The target is a START-like domain-containing protein from Sphingobacterium.

Target sequence: MDQKVEIHLEYIINSSPRILFPYIQEPNALSQWFADDVNYKDGIYEFIWDDEVNRAKLVAIKENKSVRFKWLDDEPYYFEIEIIQDELTNDVALSITDYVKQDNLDDRKKIWANSIGYLQSVIGA

Starting minibinder: SNEEMIAAVIADLEAYLRRVEGRPEAEQLVRQIRNLIKKLKNGDLTDPSAILFRYTALAGLARRILQ

All structures and binding outcomes here are computed predictions; none has been measured in the lab.

## Step 1: A loop and helix 3

Problem: What happens when the binder takes D44T in a loop, plus L58D and R64K in helix 3?

Solution: Predicted affinity falls sharply, with no reliable bound structure, so the starting design remains the parent sequence. Of these binder residues, only R64 had a steady contact, with target S121. Charging L58 might destabilize the binder's fold, though this step cannot single it out.

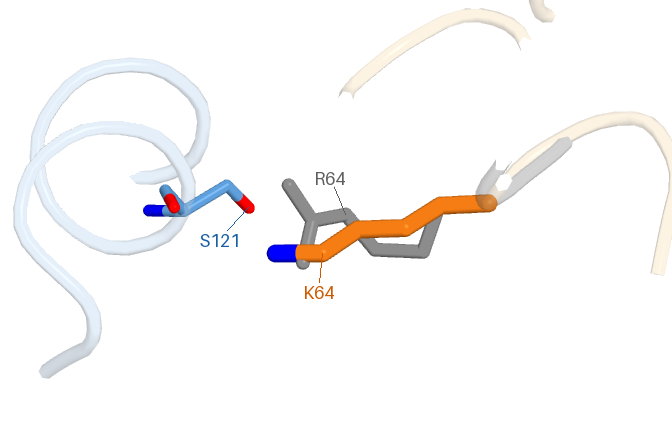
R64K near target S121, overlaid on the parent's pose, with the old side chain gray, the new one orange and the target blue. Dashes in these pictures mark polar contacts in a single prediction; the description keeps to bonds found in a majority of the models.

## Step 2: Lysine at 64

Problem: How does R64K fare alone?

Solution: It is predicted to boost binding and joins the parent sequence. Arginine packed against target S121 and hydrogen-bonded to its backbone, while lysine only grazes it, so the contacts don't explain the gain. The previous loss now seems to involve D44T, L58D or both.

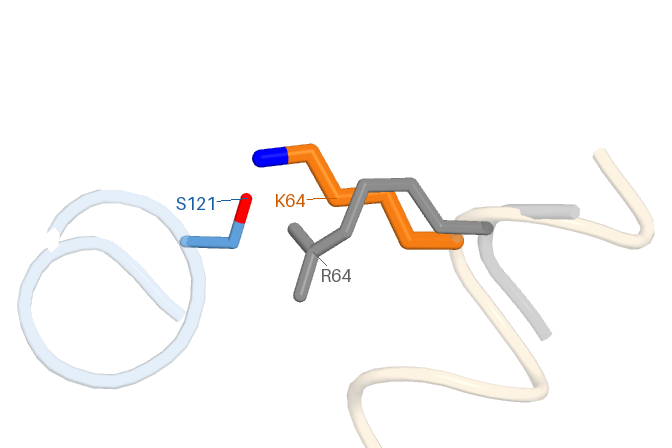
R64K beside target S121.

## Step 3: Two arginines and a glutamine

Problem: What do R31K and Q32I in helix 2 do alongside R54Y in helix 3?

Solution: They bring a large predicted loss and are dropped. Binder R31 formed salt bridges with target D36 and D50, and binder Q32 hydrogen-bonded to the target's backbone. Binder R54 paired with target D37 and hydrogen-bonded to target N28 and V38. The variant has no dependable placement, perhaps because isoleucine's side chain cannot hydrogen-bond and tyrosine lacks a positive charge.

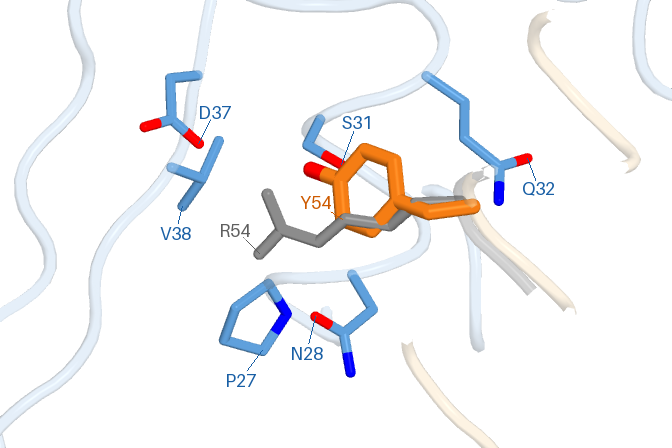
R54Y overlaid on the parent's pose, near target N28, D37 and V38.

## Step 4: A lysine and two alanines

Problem: What follows from Q28K and N35A in helix 2, with P48A in helix 3?

Solution: Predicted affinity rises, and all three carry forward. Like the glutamine, binder K28 hydrogen-bonds to the backbone of target W33 and rests against target Y118. It gives up a bond to target N114 but adds packing with W33, plausibly helped by its long carbon chain.

Binder A35 preserves the contact with target D37, and position 48 still has no steady partner. Meanwhile, binder Q32 trades a bond to target A35 for bonding and packing with target Y118. No one mutation can take the credit.

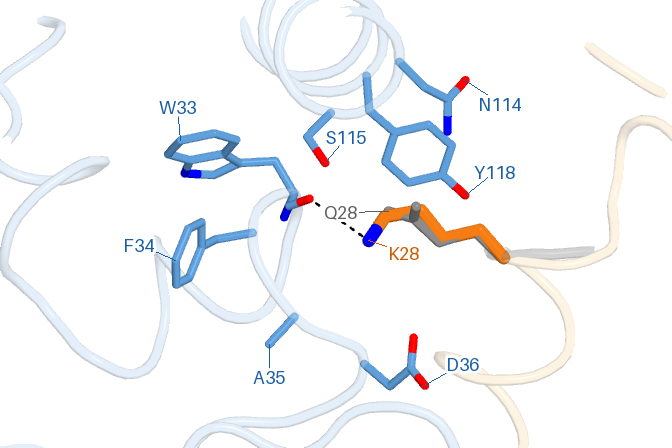
Q28K among target W33, N114 and Y118.

## Step 5: Glutamate at 53

Problem: How does the binder respond to F53E in helix 3?

Solution: The predicted loss is large, and the parent sequence stands. The phenylalanine lay against target Y23, N28, A29 and Q32, whereas glutamate only hydrogen-bonds to N28. In this particular sequence, that bond apparently does not make up for the lost packing.

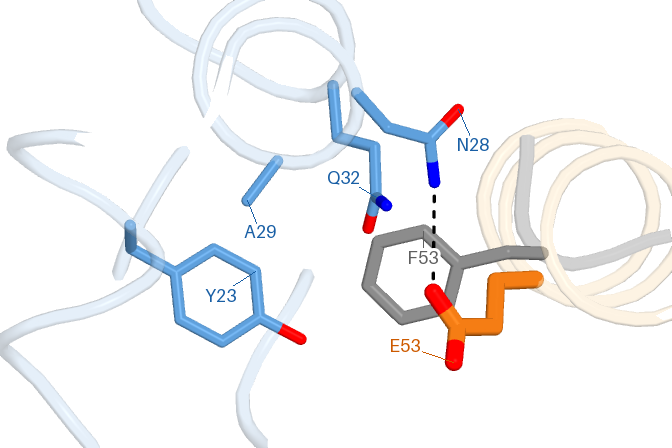
F53E beside target Y23, N28, A29 and Q32.

## Step 6: One mutation per helix

Problem: What is the combined effect of V9I, K38R and T56K?

Solution: They are predicted to diminish binding greatly and are set aside. None of the original residues touched the target steadily. Binder R38 now forms a salt bridge with target D51, while the other two gain no partner. These contacts leave the loss unexplained.

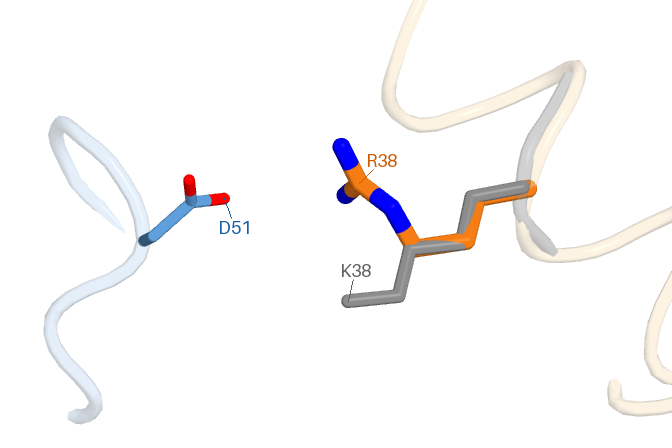
K38R beside target D51.

## Step 7: Histidine at 54

Problem: What does R54H do in helix 3?

Solution: Predicted affinity falls steeply, so arginine stays. It formed a salt bridge with target D37 and hydrogen bonds to target N28, S31 and the V38 backbone. Histidine, shorter and mostly neutral, probably cannot span that network, and no convincing complex emerges.

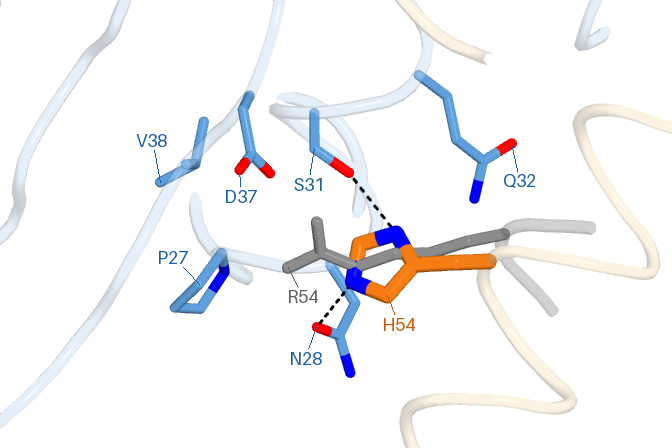
R54H near target N28, S31, D37 and V38.

## Step 8: Positions 28, 30 and 61

Problem: How do K28R and V30T in helix 2 combine with L61H in helix 3?

Solution: The result is a predicted loss, and none is kept. Binder R28 keeps lysine's backbone bond to target W33 and adds links to target F34, S115 and D36. Position 30 has no steady contact either way.

Binder H61 touches target Y118 as leucine did, but binder L29 and Q32 both lose their hold on that tyrosine. A poorer fit around the ring may outweigh the new polar contacts.

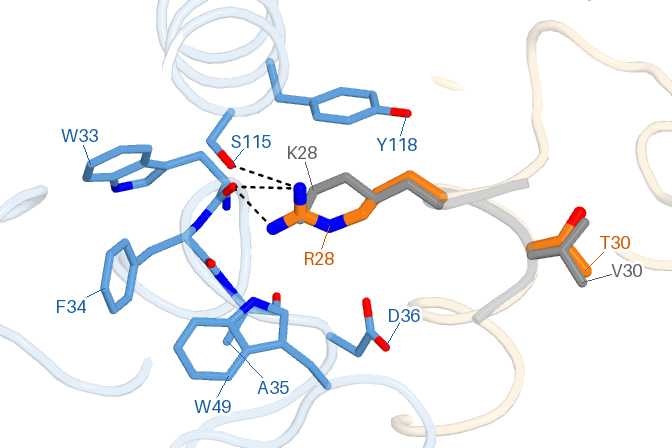
K28R and V30T, with target W33, F34, D36, S115 and Y118.

## Step 9: Arginine at 38

Problem: What does K38R in helix 2 do by itself?

Solution: Predicted binding is essentially unchanged, and the parent sequence keeps lysine. Arginine reaches target D51 where lysine had no steady partner, but a salt bridge can cost about as much in lost hydration as it returns. The loss in step 6 therefore probably involves V9I or T56K.

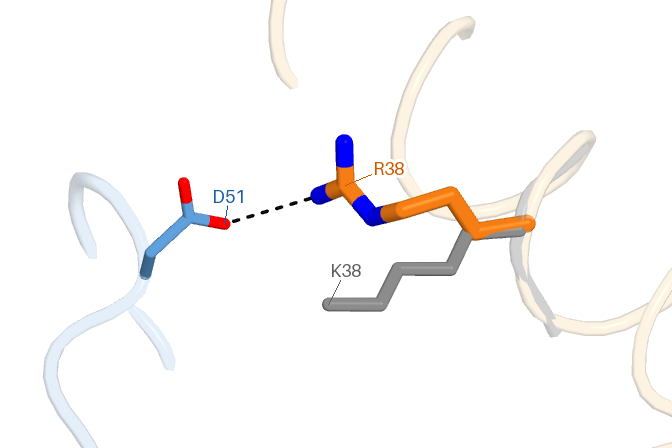
K38R and target D51.

## Step 10: Positions 31, 50 and 61

Problem: Where do R31H in helix 2 and A50I and L61M in helix 3 lead?

Solution: To a large predicted loss, so they are discarded. Binder R31 paired with target D36, binder A50 brushed target N28, and binder L61 leaned on target Y118. The variant cannot be placed reliably. Losing the charge at 31 is one plausible cause, and crowding at 50 another.

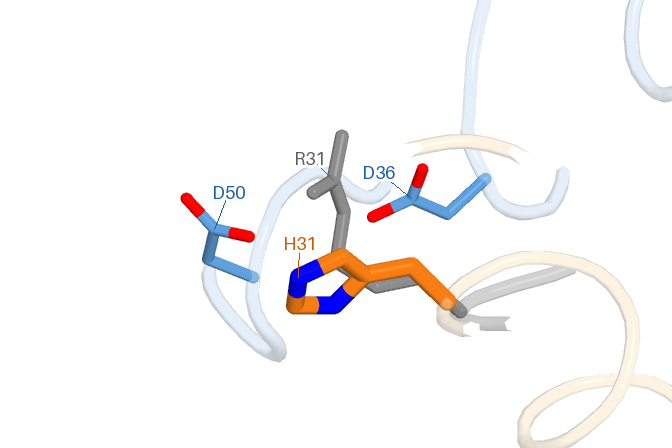
R31H near target D36 and D50.

## Step 11: Asparagine at 54

Problem: How does R54N compare with the parent sequence?

Solution: It is predicted to diminish binding severely and is not adopted. Asparagine can hydrogen-bond, but lacks the reach and charge with which arginine linked target N28 to target D37. With no trustworthy complex resulting, polarity alone appears insufficient here.

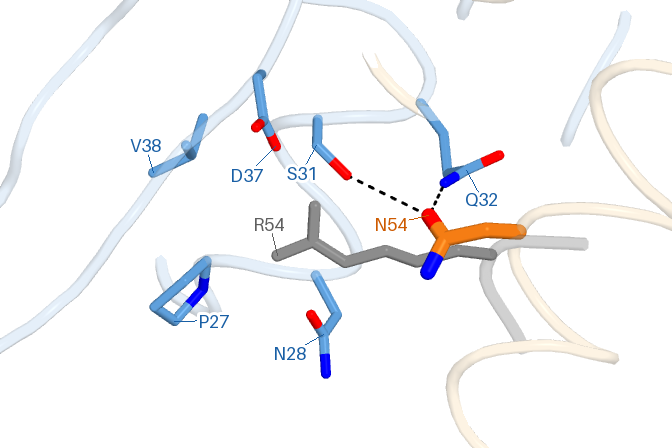
R54N near target N28, S31, D37 and V38.

## Step 12: Two leucines and an arginine

Problem: What comes of L29I in helix 2 with R54S and L61N in helix 3?

Solution: Predicted affinity falls a long way, and the parent sequence stays. Both binder leucines contacted target Y118, while the arginine paired with target D37. The variant finds no clear binding position. Given steps 7 and 11, losing the arginine could be enough, although the other mutations may contribute.

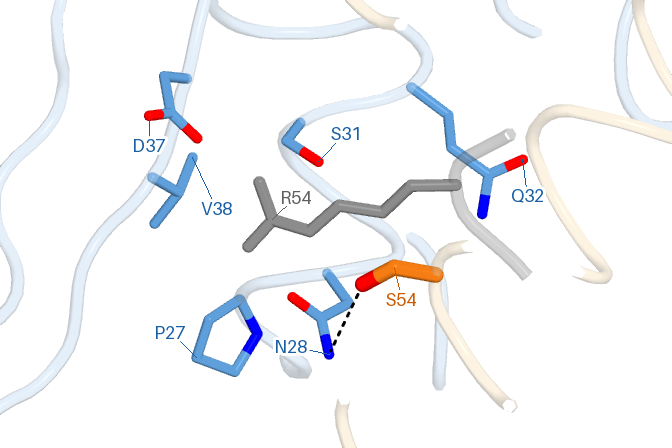
R54S near target N28, S31, D37 and V38.

## Step 13: Two glutamines and a glutamate

Problem: What happens with N2Q in helix 1 and L52Q and F53E in helix 3?

Solution: There is a predicted gain, and all three enter the parent sequence. Binder E53 again exchanges the ring's packing for a hydrogen bond to target N28. Positions 2 and 52 have no steady target contact before or after.

Elsewhere, binder L29, A50 and R54 add contacts with target Y118, N28 and S31 respectively, while binder K28, Q32 and A35 each give some up. Since F53E alone was a large predicted loss, its effect evidently depends on context. Neighboring L52Q may let the helix settle differently, but that is untested.

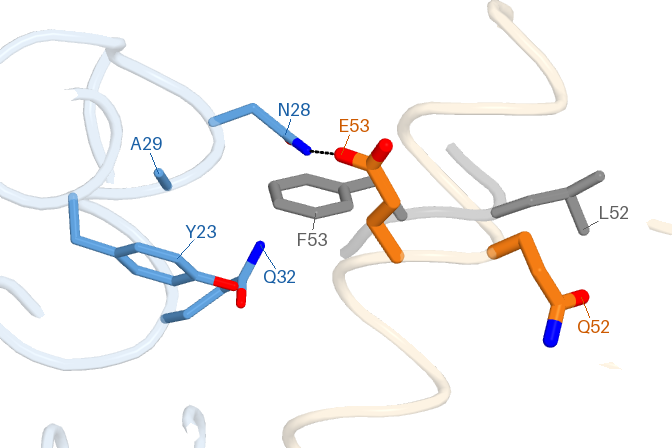
F53E and L52Q, with target Y23, N28, A29 and Q32.

## Step 14: Tryptophan at 31

Problem: What is the effect of R31W in helix 2?

Solution: A large predicted loss leaves arginine in place. It lay against target D36 and D50, forming a salt bridge with D36. A bulky, neutral ring seems poorly suited to this acidic patch, and the variant has no well-defined bound arrangement.

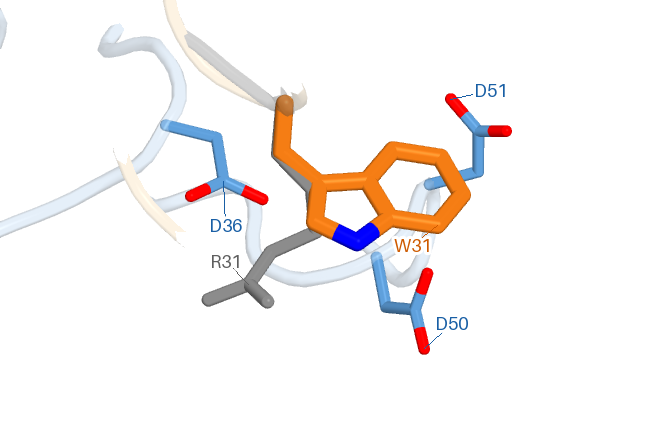
R31W overlaid on the parent's pose, near target D36, D50 and D51.

## Step 15: Along helix 3

Problem: How do R54E, A57L and K64R fare together?

Solution: Predicted affinity falls heavily, and none carries forward. Binder R54 paired with target D37, binder A57 nestled against target Q32 and V122, and binder K64 hydrogen-bonded to target S121. No reliable complex is found. Glutamate likely repels the aspartate, and leucine may overfill alanine's space.

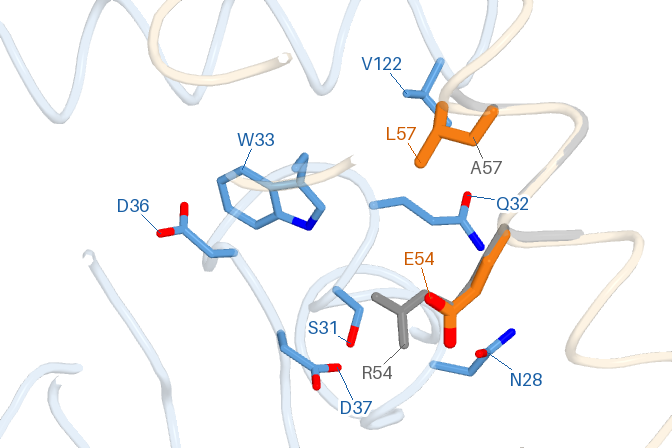
R54E and A57L overlaid on the parent's pose, near target N28, Q32, D37 and V122.

## Step 16: Two lysines and a leucine

Problem: What do K28E and K39T in helix 2 do with L61F in helix 3?

Solution: The set is predicted to diminish binding drastically and is dropped. Binder K28 hydrogen-bonded to the backbone of target W33 and F34, binder K39 engaged target D37 and N39, and binder L61 covered target Y118 and V122. The variant's placement is uncertain, but removing two positive charges and adding a negative one probably clashes with this acidic surface.

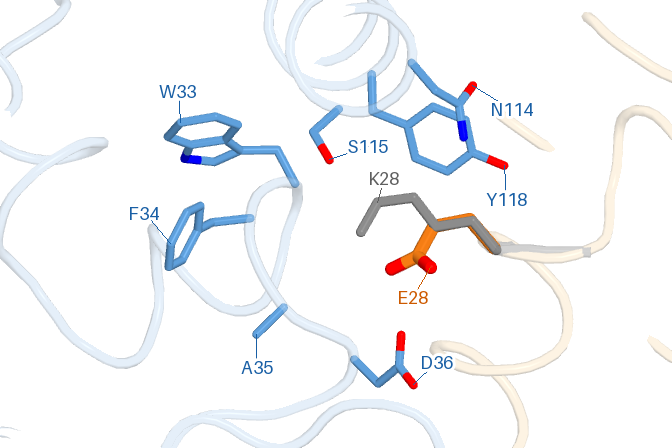
K28E overlaid on the parent's pose, near target W33, F34, D36 and Y118.

## Step 17: Positions 27, 38 and 49

Problem: What results from E27A and K38R in helix 2 with S49K in helix 3?

Solution: Predicted affinity rises, and all three are kept. Binder R38 forms a salt bridge with target D51, which lysine only skimmed, and binder A35 regains contact with target D37. Positions 27 and 49 have no steady partners, but both mutations make the binder more positive, which may suit the target's aspartates. K38R alone made little difference earlier, so it cannot simply be credited here.

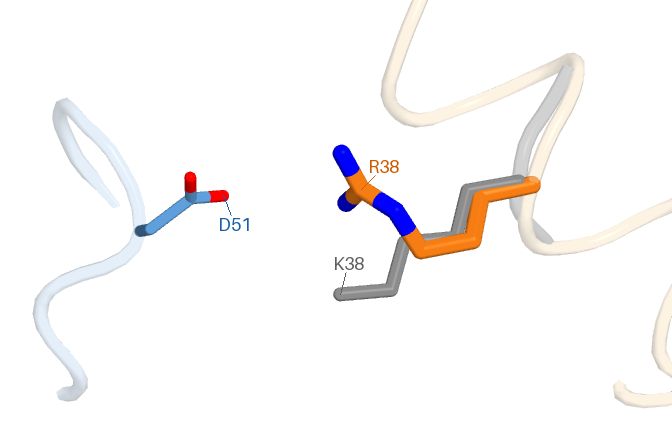
K38R next to target D51.

## What this target wants

The design from step 17 is the best overall, with a large predicted gain over the start and a confidently modelled interface. It carries N2Q, E27A, Q28K, N35A, K38R, P48A, S49K, L52Q, F53E and R64K.

Final sequence: SQEEMIAAVIADLEAYLRRVEGRPEAAKLVRQIRALIRKLKNGDLTDAKAIQERYTALAGLARKILQ

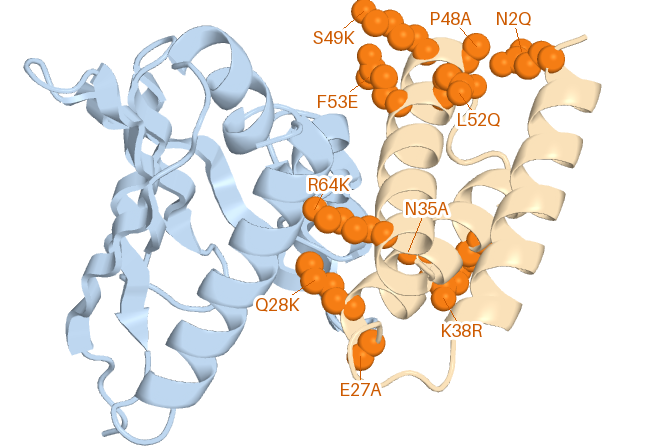
The final complex, with the target pale blue, the binder pale orange and side chains that differ from the start as orange spheres.

The predictions favor long, positive side chains facing the target's aspartates. The clearest cases are binder R54 at target D37 and binder R31 at target D36 and D50, where even single replacements bring large predicted losses. Binder K39 and R38 extend the pattern to target D37 and D51, though the extra bridge from R38 does little alone.

Around target Y118 and V122, the favored designs supply packing from binder L29, L61 and a small A57. Binder K28 and Q32 both touch that tyrosine while hydrogen-bonding to the target's backbone. These positions were only mutated in groups, so their individual needs are less certain. At binder position 64, beside target S121, lysine is preferred to arginine.

The predictions argue against short, aromatic or acidic replacements for the key arginines, and against making the binding face more negative near the aspartates. They also warn against judging a mutation out of context: binder E53, facing target N28, is favored with N2Q and L52Q but strongly disfavored without them.